Mutating a minibinder against a DUF4219 domain-containing protein

One phenylalanine, touched by two different helices of the starting binder, stands out in the largely helical, aromatic-rich site considered here. It belongs to the target, a DUF4219 domain-containing protein from Austropuccinia psidii MF-1, and the binder is an 84-residue miniprotein. All structures here are computed models, so every effect on binding is a prediction rather than a measurement.

Target sequence: MGNDFNPELSDKYKLTGSNYIDWKQRMRSLILIRGYYNMVTGQESPDKCAEQEKIDPDRKRIAYAIISLNCDIKIASHFDNKCNLNPTLLWTFLEEFYLPKTIQNQATYFSSFFLPLYLKET

Starting binder: SLIEKIVDEVLIIIMKELNDFYIIMQAFPKIVDIFKRSKGESNEEILEKLKKELKTFLKKNNFSKKTIEEVLKVMEEVVAEANQ

Folding the sequences together gives this model.
Amino acid sequence: MGNDFNPELSDKYKLTGSNYIDWKQRMRSLILIRGYYNMVTGQESPDKCAEQEKIDPDRKRIAYAIISLNCDIKIASHFDNKCNLNPTLLWTFLEEFYLPKTIQNQATYFSSFFLPLYLKET
Amino acid sequence: SLIEKIVDEVLIIIMKELNDFYIIMQAFPKIVDIFKRSKGESNEEILEKLKKELKTFLKKNNFSKKTIEEVLKVMEEVVAEANQ
Repeated sequence: MGNDFNPELSDKYKLTGSNYIDWKQRMRSLILIRGYYNMVTGQESPDKCAEQEKIDPDRKRIAYAIISLNCDIKIASHFDNKCNLNPTLLWTFLEEFYLPKTIQNQATYFSSFFLPLYLKET
Repeated sequence: SLIEKIVDEVLIIIMKELNDFYIIMQAFPKIVDIFKRSKGESNEEILEKLKKELKTFLKKNNFSKKTIEEVLKVMEEVVAEANQ
């Protein structure tokens, strides 16, 4: 029966940067339908997360994949080895980087996120 | 630290002309890699490598002469301040 959950937005709705607000609204709907919103936004307590992972051990990977699938490939490709498939890290970065703020705050947040990750690679 | 300040100031100037995640993710690793390859070198030697590589990168990506000059100048200023 028509229970197809299609986690992929059409290409024109994938995250490119300037469309963040519209993208976020659509993504919130996809993530809510799957029941992952509180986990993705960091609103789920650690105890609740542990309970839910016993029932659904792939929930973090699935949520990460839903978010990543709906980013332009030029954006998504830079997170796969950096976020350890953690959907909360990816969601939080995209929000902090793309929400309207000064360019200075964008640059500072970007460097705070990525510089430790790149310096730890030898 | 020198690397943090160089990254922040250079990205700010680049983003003012073209605020594009893909461009930022090409410029940023170039800066980091120069610092990693240049352990033990003077700040002036690092500066010369940064100027050469970032000038080439910005020209390749069609950044304005004004932006290129601002990037080179801000790196000189940051290094000069670090040497005080």

That phenylalanine is Phe110. The binder's first helix runs along target residues from Ile103 to Leu115, while its second reaches from Lys74 and His78 across to Tyr118. Below, residues numbered 36 or lower are the binder's, and those from 74 upward are the target's. Each variant is made from and compared with the template, the best design up to that point.

What does E4V+F21D do to the starting design? It is predicted to diminish binding sharply, and no reliable complex emerges. Glu4, in the first helix, lay against Leu115. Phe21, in the second, nestled among Ile75, His78, Phe79, Phe93, Phe97, Phe110 and Phe114. Burying a charged aspartate there is probably costly, though the two mutations are not separated.

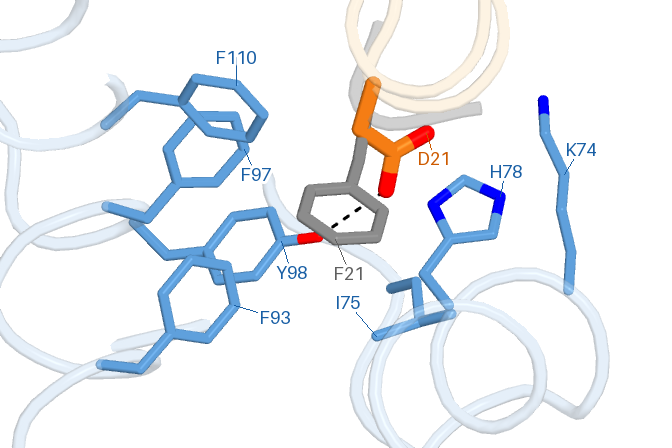
F21D near target Ile75, Phe93, Phe97 and Phe110, with the old side chain gray, the new one orange and target residues blue. Here and below, any dashes link polar atoms that lie close in one sampled model; the description keeps to bonds found in a majority of the models.

How does F21S fare alone? It is a far poorer predicted binder, again without a dependable pose. Serine is uncharged but small and polar, so losing the ring that filled this hydrophobic pocket appears harmful in itself.

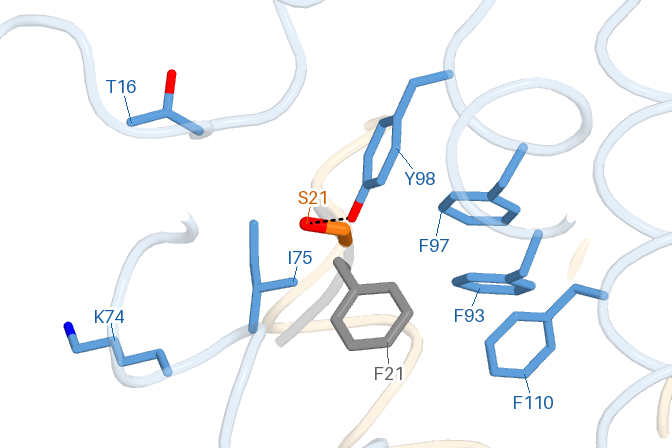
F21S with target Ile75, Phe93, Phe97 and Phe110.

What follows from P29L, in the second helix? It is predicted to boost binding greatly. Leucine rests on Tyr118, as proline did. Ile24 gains Phe97, while Met25 loses Tyr118 and Lys36 loses Leu119 and its hydrogen bond to the Glu121 backbone. Proline lacks the amide hydrogen that helices rely on, so replacing it may regularize the helix while keeping a nonpolar contact. This variant becomes the template.

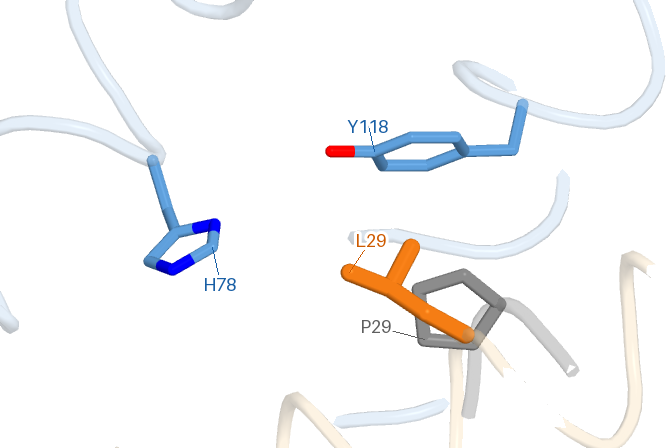
P29L beside target His78 and Tyr118.

Does Q26N matter? It is predicted to be tolerated, with essentially no change. Gln26, in the second helix, only grazes His78, and the shorter asparagine makes no lasting target contact. Little seems to be lost, and the template keeps glutamine.

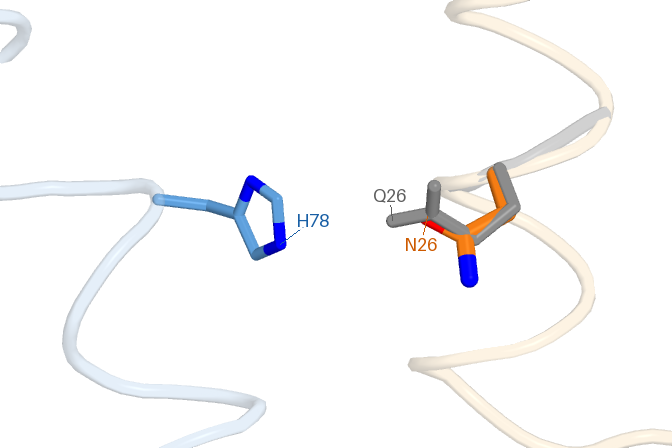
Q26N next to target His78.

What about M25L+L29R, both in the second helix? The modelled interaction gets weaker. Leu25 keeps methionine's contacts with His78 and Phe110 but trades Phe114 for Tyr118. Arg29 still lies on Tyr118, and Lys36 regains Leu119. Branched leucine may fit less well than flexible methionine, or a charge at 29 may suit this surface less.

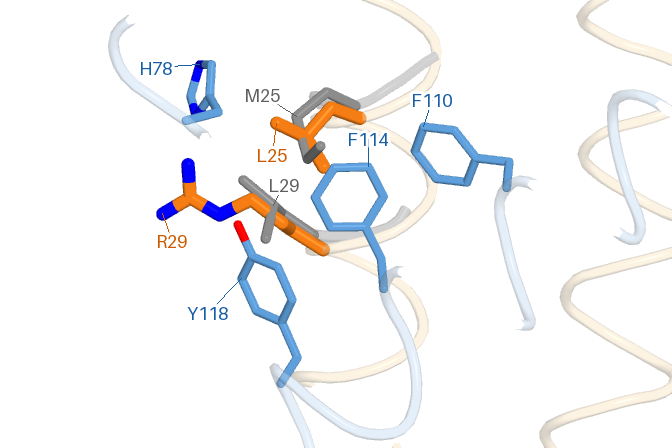
M25L+L29R among target His78, Phe110, Phe114 and Tyr118.

How does the first helix take E4N+V7R? The pair is predicted to be severely damaging, leaving no trustworthy pose. Glu4 contacted Leu115, and Val7 brushed Ser111 and Leu115. A long, charged arginine might crowd this space, but its share of the loss is unknown.

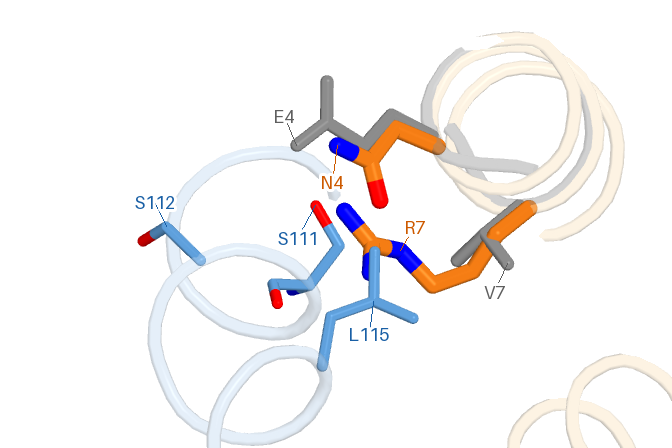
E4N+V7R overlaid on the template's pose, near target Ser111, Ser112 and Leu115.

What happens with V7A+M25L? This is a much poorer predicted binder, with no well-defined complex. Alanine shrinks the side chain near Ser111 and Leu115, and leucine replaces the methionine lying on His78, Phe110 and Phe114. Leu25 allowed a pose alongside Arg29, hinting that Val7 matters more than its light contacts suggest, though neither mutation is tested alone.

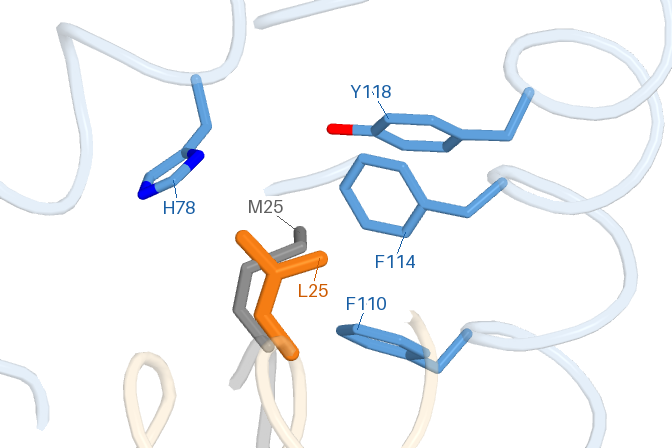
M25L with target His78, Phe110, Phe114 and Tyr118.

What is the effect of D8E+N19R? The modelled interaction gets much weaker. Asp8, in the first helix, hydrogen-bonds to Ser111, whereas the longer glutamate bonds to and leans on Thr108. In the loop between the helices, Arg19 touches Gln106 without asparagine's hydrogen bond, and Lys16 picks up Ile103. Either altered polar contact could be responsible.

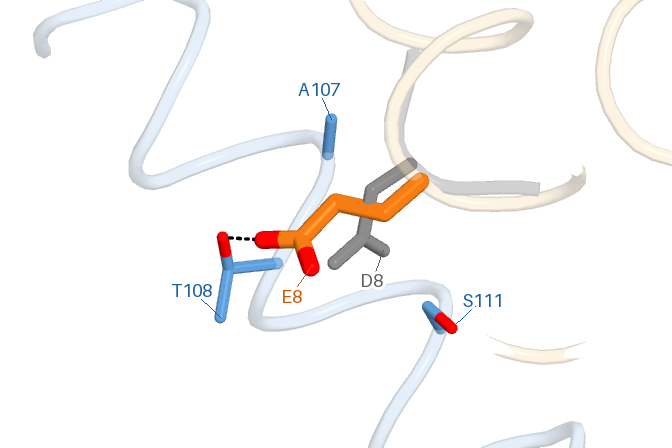
D8E near target Ala107, Thr108 and Ser111.

Where does I12N lead? It is predicted to diminish binding heavily. Ile12, in the first helix, covers Gln104 and Ala107, while asparagine keeps only Gln104. A polar amide is probably a poor partner for alanine's methyl group.

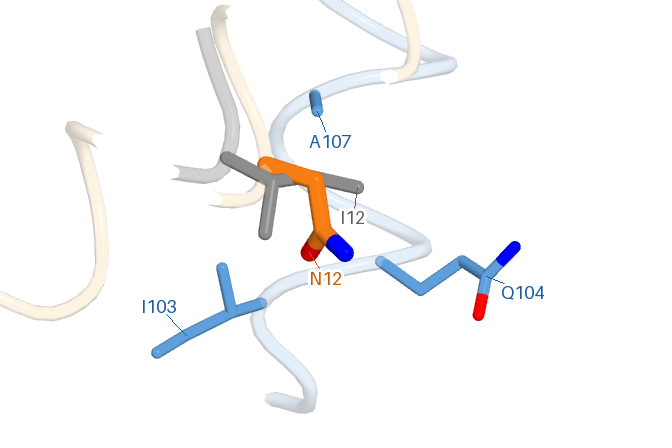
I12N facing target Ile103, Gln104 and Ala107.

And M15K, one turn along? It is predicted to be highly damaging. Met15 lies across Ile103, Gln106 and Ala107. Lysine keeps Gln106 but turns to Phe97, hydrogen-bonding to its backbone, while Ile12 loses Gln104 and Asn19 loses its bond to Gln106. The new bond apparently cannot repay the lost nonpolar packing.

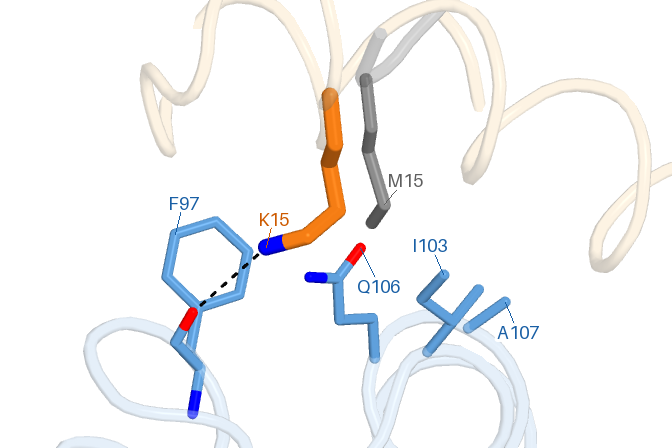
M15K among target Phe97, Ile103, Gln106 and Ala107.

What does Q26R bring? The modelled interaction becomes far weaker, and no credible pose remains. Glutamine's faint contact with His78 does not explain this. Since asparagine is tolerated, arginine's bulk or charge may be the problem.

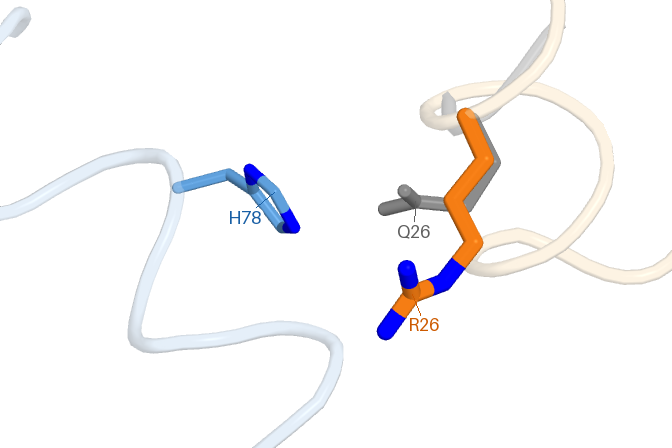
Q26R overlaid on the template's pose, beside target His78.

How does F21L compare with the template? It is a far poorer predicted binder. Leucine keeps Ile75, Phe93, Phe97 and Phe110 and adds Tyr98, but loses His78, Phe79 and Phe114. Elsewhere Met15 gains Phe97, Lys16 gains Ile103, and Gln26 hydrogen-bonds to His78. Hydrophobicity alone seems insufficient, as the pocket appears to need a broad ring.

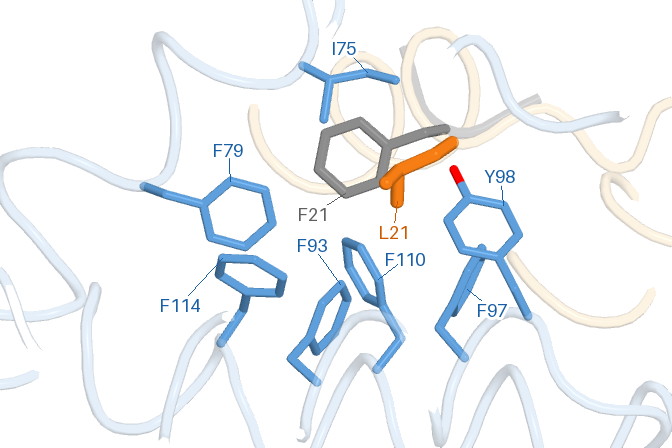
F21L surrounded by target Ile75, Phe79, Phe93, Phe97, Phe110 and Phe114.

What comes of N19V+F21Q? Predicted binding is greatly diminished, and the binder finds no convincing placement. Valine's side chain cannot hydrogen-bond to Gln106 as Asn19 does, and glutamine offers a polar amide to the aromatic pocket. Both plausibly contribute.

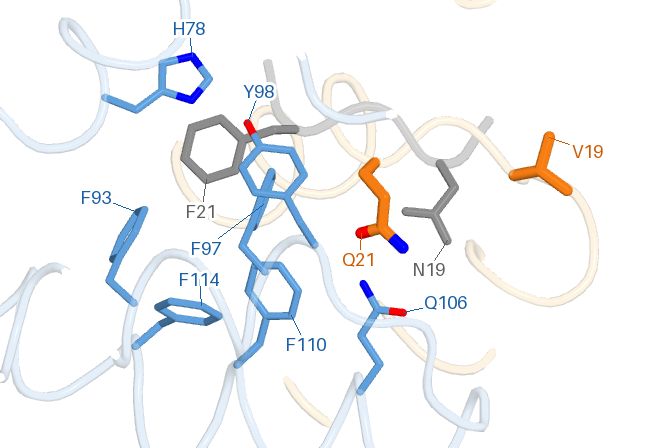
N19V+F21Q with target Phe93, Phe97, Gln106 and Phe110.

What does N19S do by itself? The modelled interaction gets weaker. Serine only skims Phe97 and Gln106, without the hydrogen bond. Lys16 gains Ile103, but Met15 loses it and Ile24 loses Phe97. Asparagine's reach may help hold the loop and its neighbors in place.

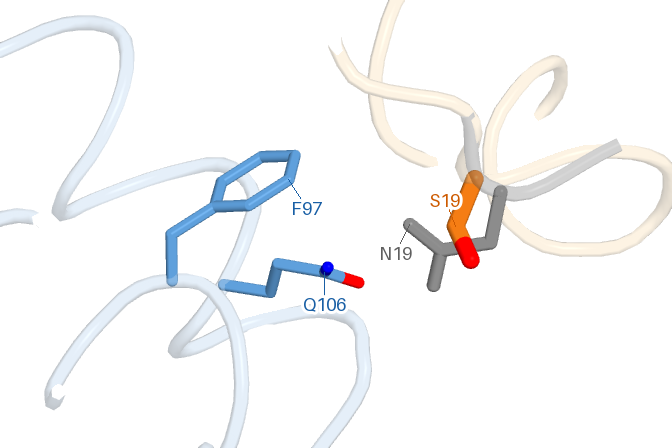
N19S near target Phe97 and Gln106.

How does the second helix respond to F28Q? This is predicted to be very damaging. Phe28 spans Phe110, Phe114, Leu115 and Tyr118, whereas glutamine retains only Leu115. Ile3 loses Leu115, and new contacts of Val7 with Leu115, Lys16 with Ile103 and Val32 with Tyr118 apparently cannot replace the aromatic packing.

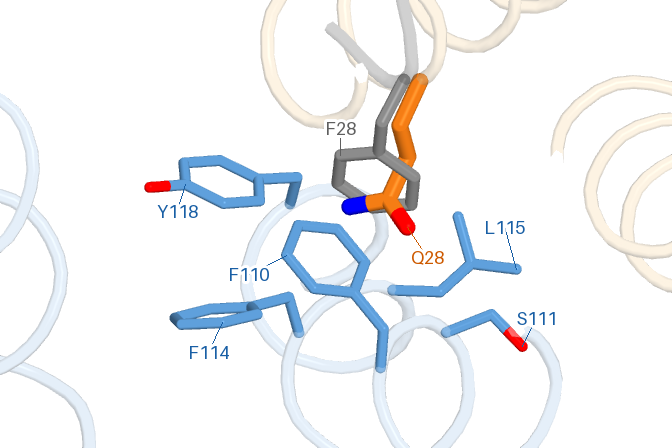
F28Q facing target Phe110, Phe114, Leu115 and Tyr118.

What results from I24A+L29N, in the same helix? The variant is a much poorer predicted binder. Ala24 keeps isoleucine's contact with Phe110 but not Phe97. Asn29 merely brushes His78 and Tyr118, where leucine sat firmly on the tyrosine, and Met15 shifts from Ile103 to Phe97. Both mutations remove nonpolar surface, a likely shared cause.

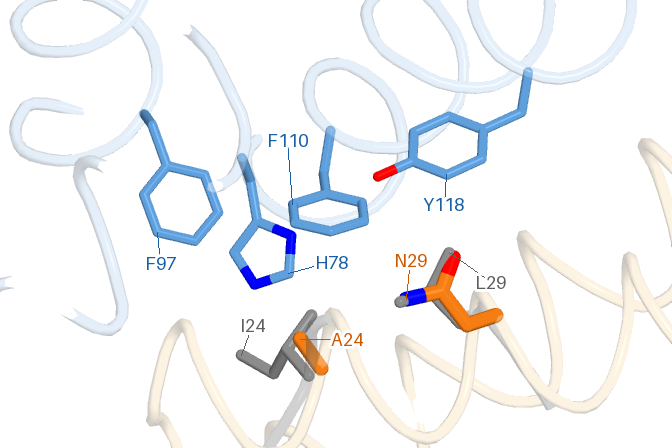
I24A+L29N with target His78, Phe97, Phe110 and Tyr118.

How does D8Q+V32Y perform? It is predicted to be advantageous. Gln8 gives up aspartate's hydrogen bond to Ser111 and only lightly meets Ala107, Thr108 and Ser111. In the second helix, Val32 scarcely reached Leu115 and Tyr118, whereas tyrosine lies against Tyr118 and Leu119 and hydrogen-bonds to the Tyr118 backbone, a bond Lys36 loses. The larger ring plausibly extends the interface, but neither mutation is isolated. Both enter the template.

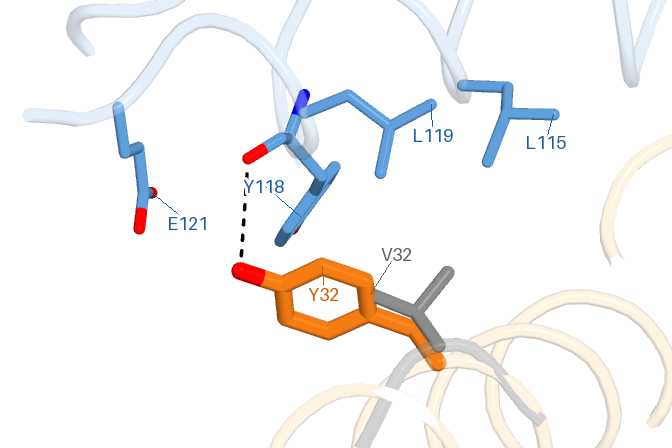
V32Y near target Leu115, Tyr118, Leu119 and Glu121.

What difference does E4Y make? It is predicted to be tolerated, leaving binding about the same. Tyrosine rests on Leu115 as glutamate did, and Val7 now also settles against it. Neither the charge nor a ring seems decisive here, and the template keeps Glu4.

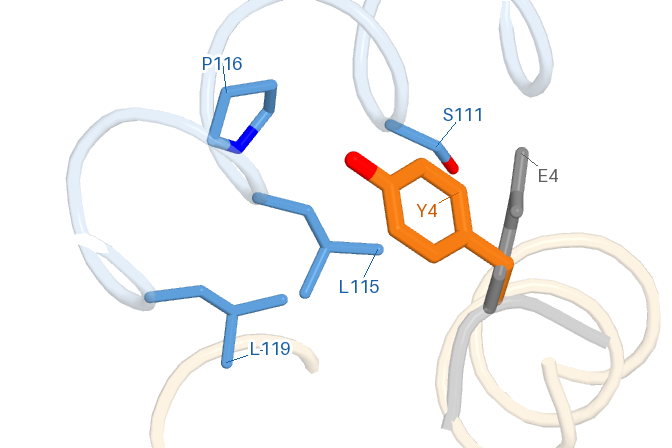
E4Y beside target Ser111, Leu115, Pro116 and Leu119.

What does F28E do? It is predicted to diminish binding drastically, with no reliable pose. A carboxylate replaces the ring lying on Phe110, Phe114, Leu115 and Tyr118. As with glutamine, a polar group seems ill suited to this patch.

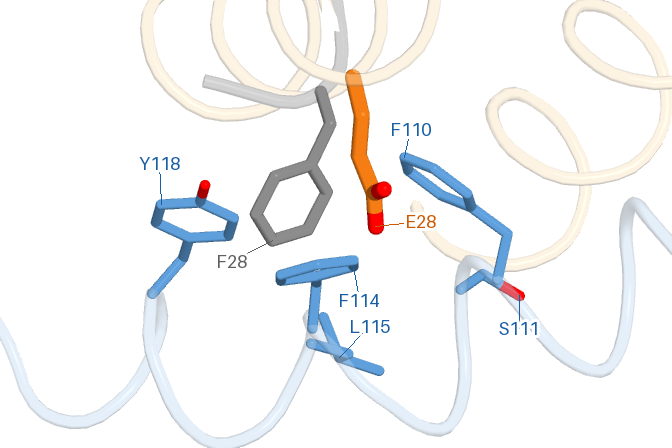
F28E with target Phe110, Phe114, Leu115 and Tyr118.

The best design overall carries D8Q+P29L+V32Y. It is a far better predicted binder than the starting design, and its interface is modelled with confidence.

Final binder: SLIEKIVQEVLIIIMKELNDFYIIMQAFLKIYDIFKRSKGESNEEILEKLKKELKTFLKKNNFSKKTIEEVLKVMEEVVAEANQ

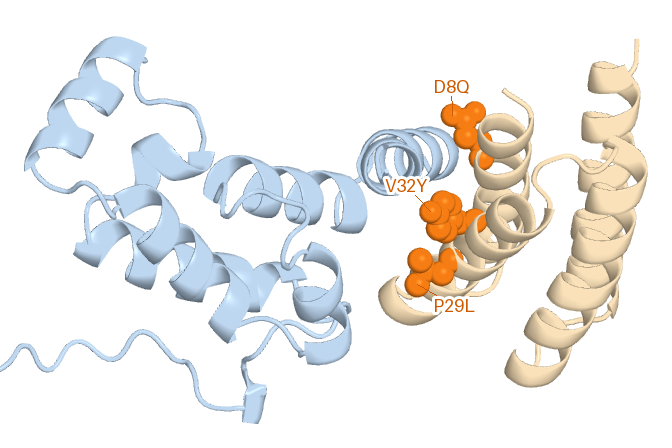
The whole final complex, with the target pale blue, the binder pale orange and side chains that differ from the start as orange spheres.

For this target, the predictions favor a nonpolar binder face built around two phenylalanines: Phe21 in the pocket lined by Ile75, Phe79, Phe93 and Phe97, and Phe28 across Phe110, Phe114, Leu115 and Tyr118. They favor hydrophobic Ile12 and Met15 over Ala107, Asn19 hydrogen-bonding to Gln106, and leucine rather than proline at 29 against Tyr118. With less certainty, because they change only in pairs, they support keeping Val7, Ile24 and Met25, and adding Tyr32 together with Gln8. Position 4 accepts tyrosine and position 26 asparagine, without predicted gain. The predictions disfavor polar or charged side chains at 12, 15, 21 and 28, even the nonpolar leucine at 21, serine at 19, and arginine at 26.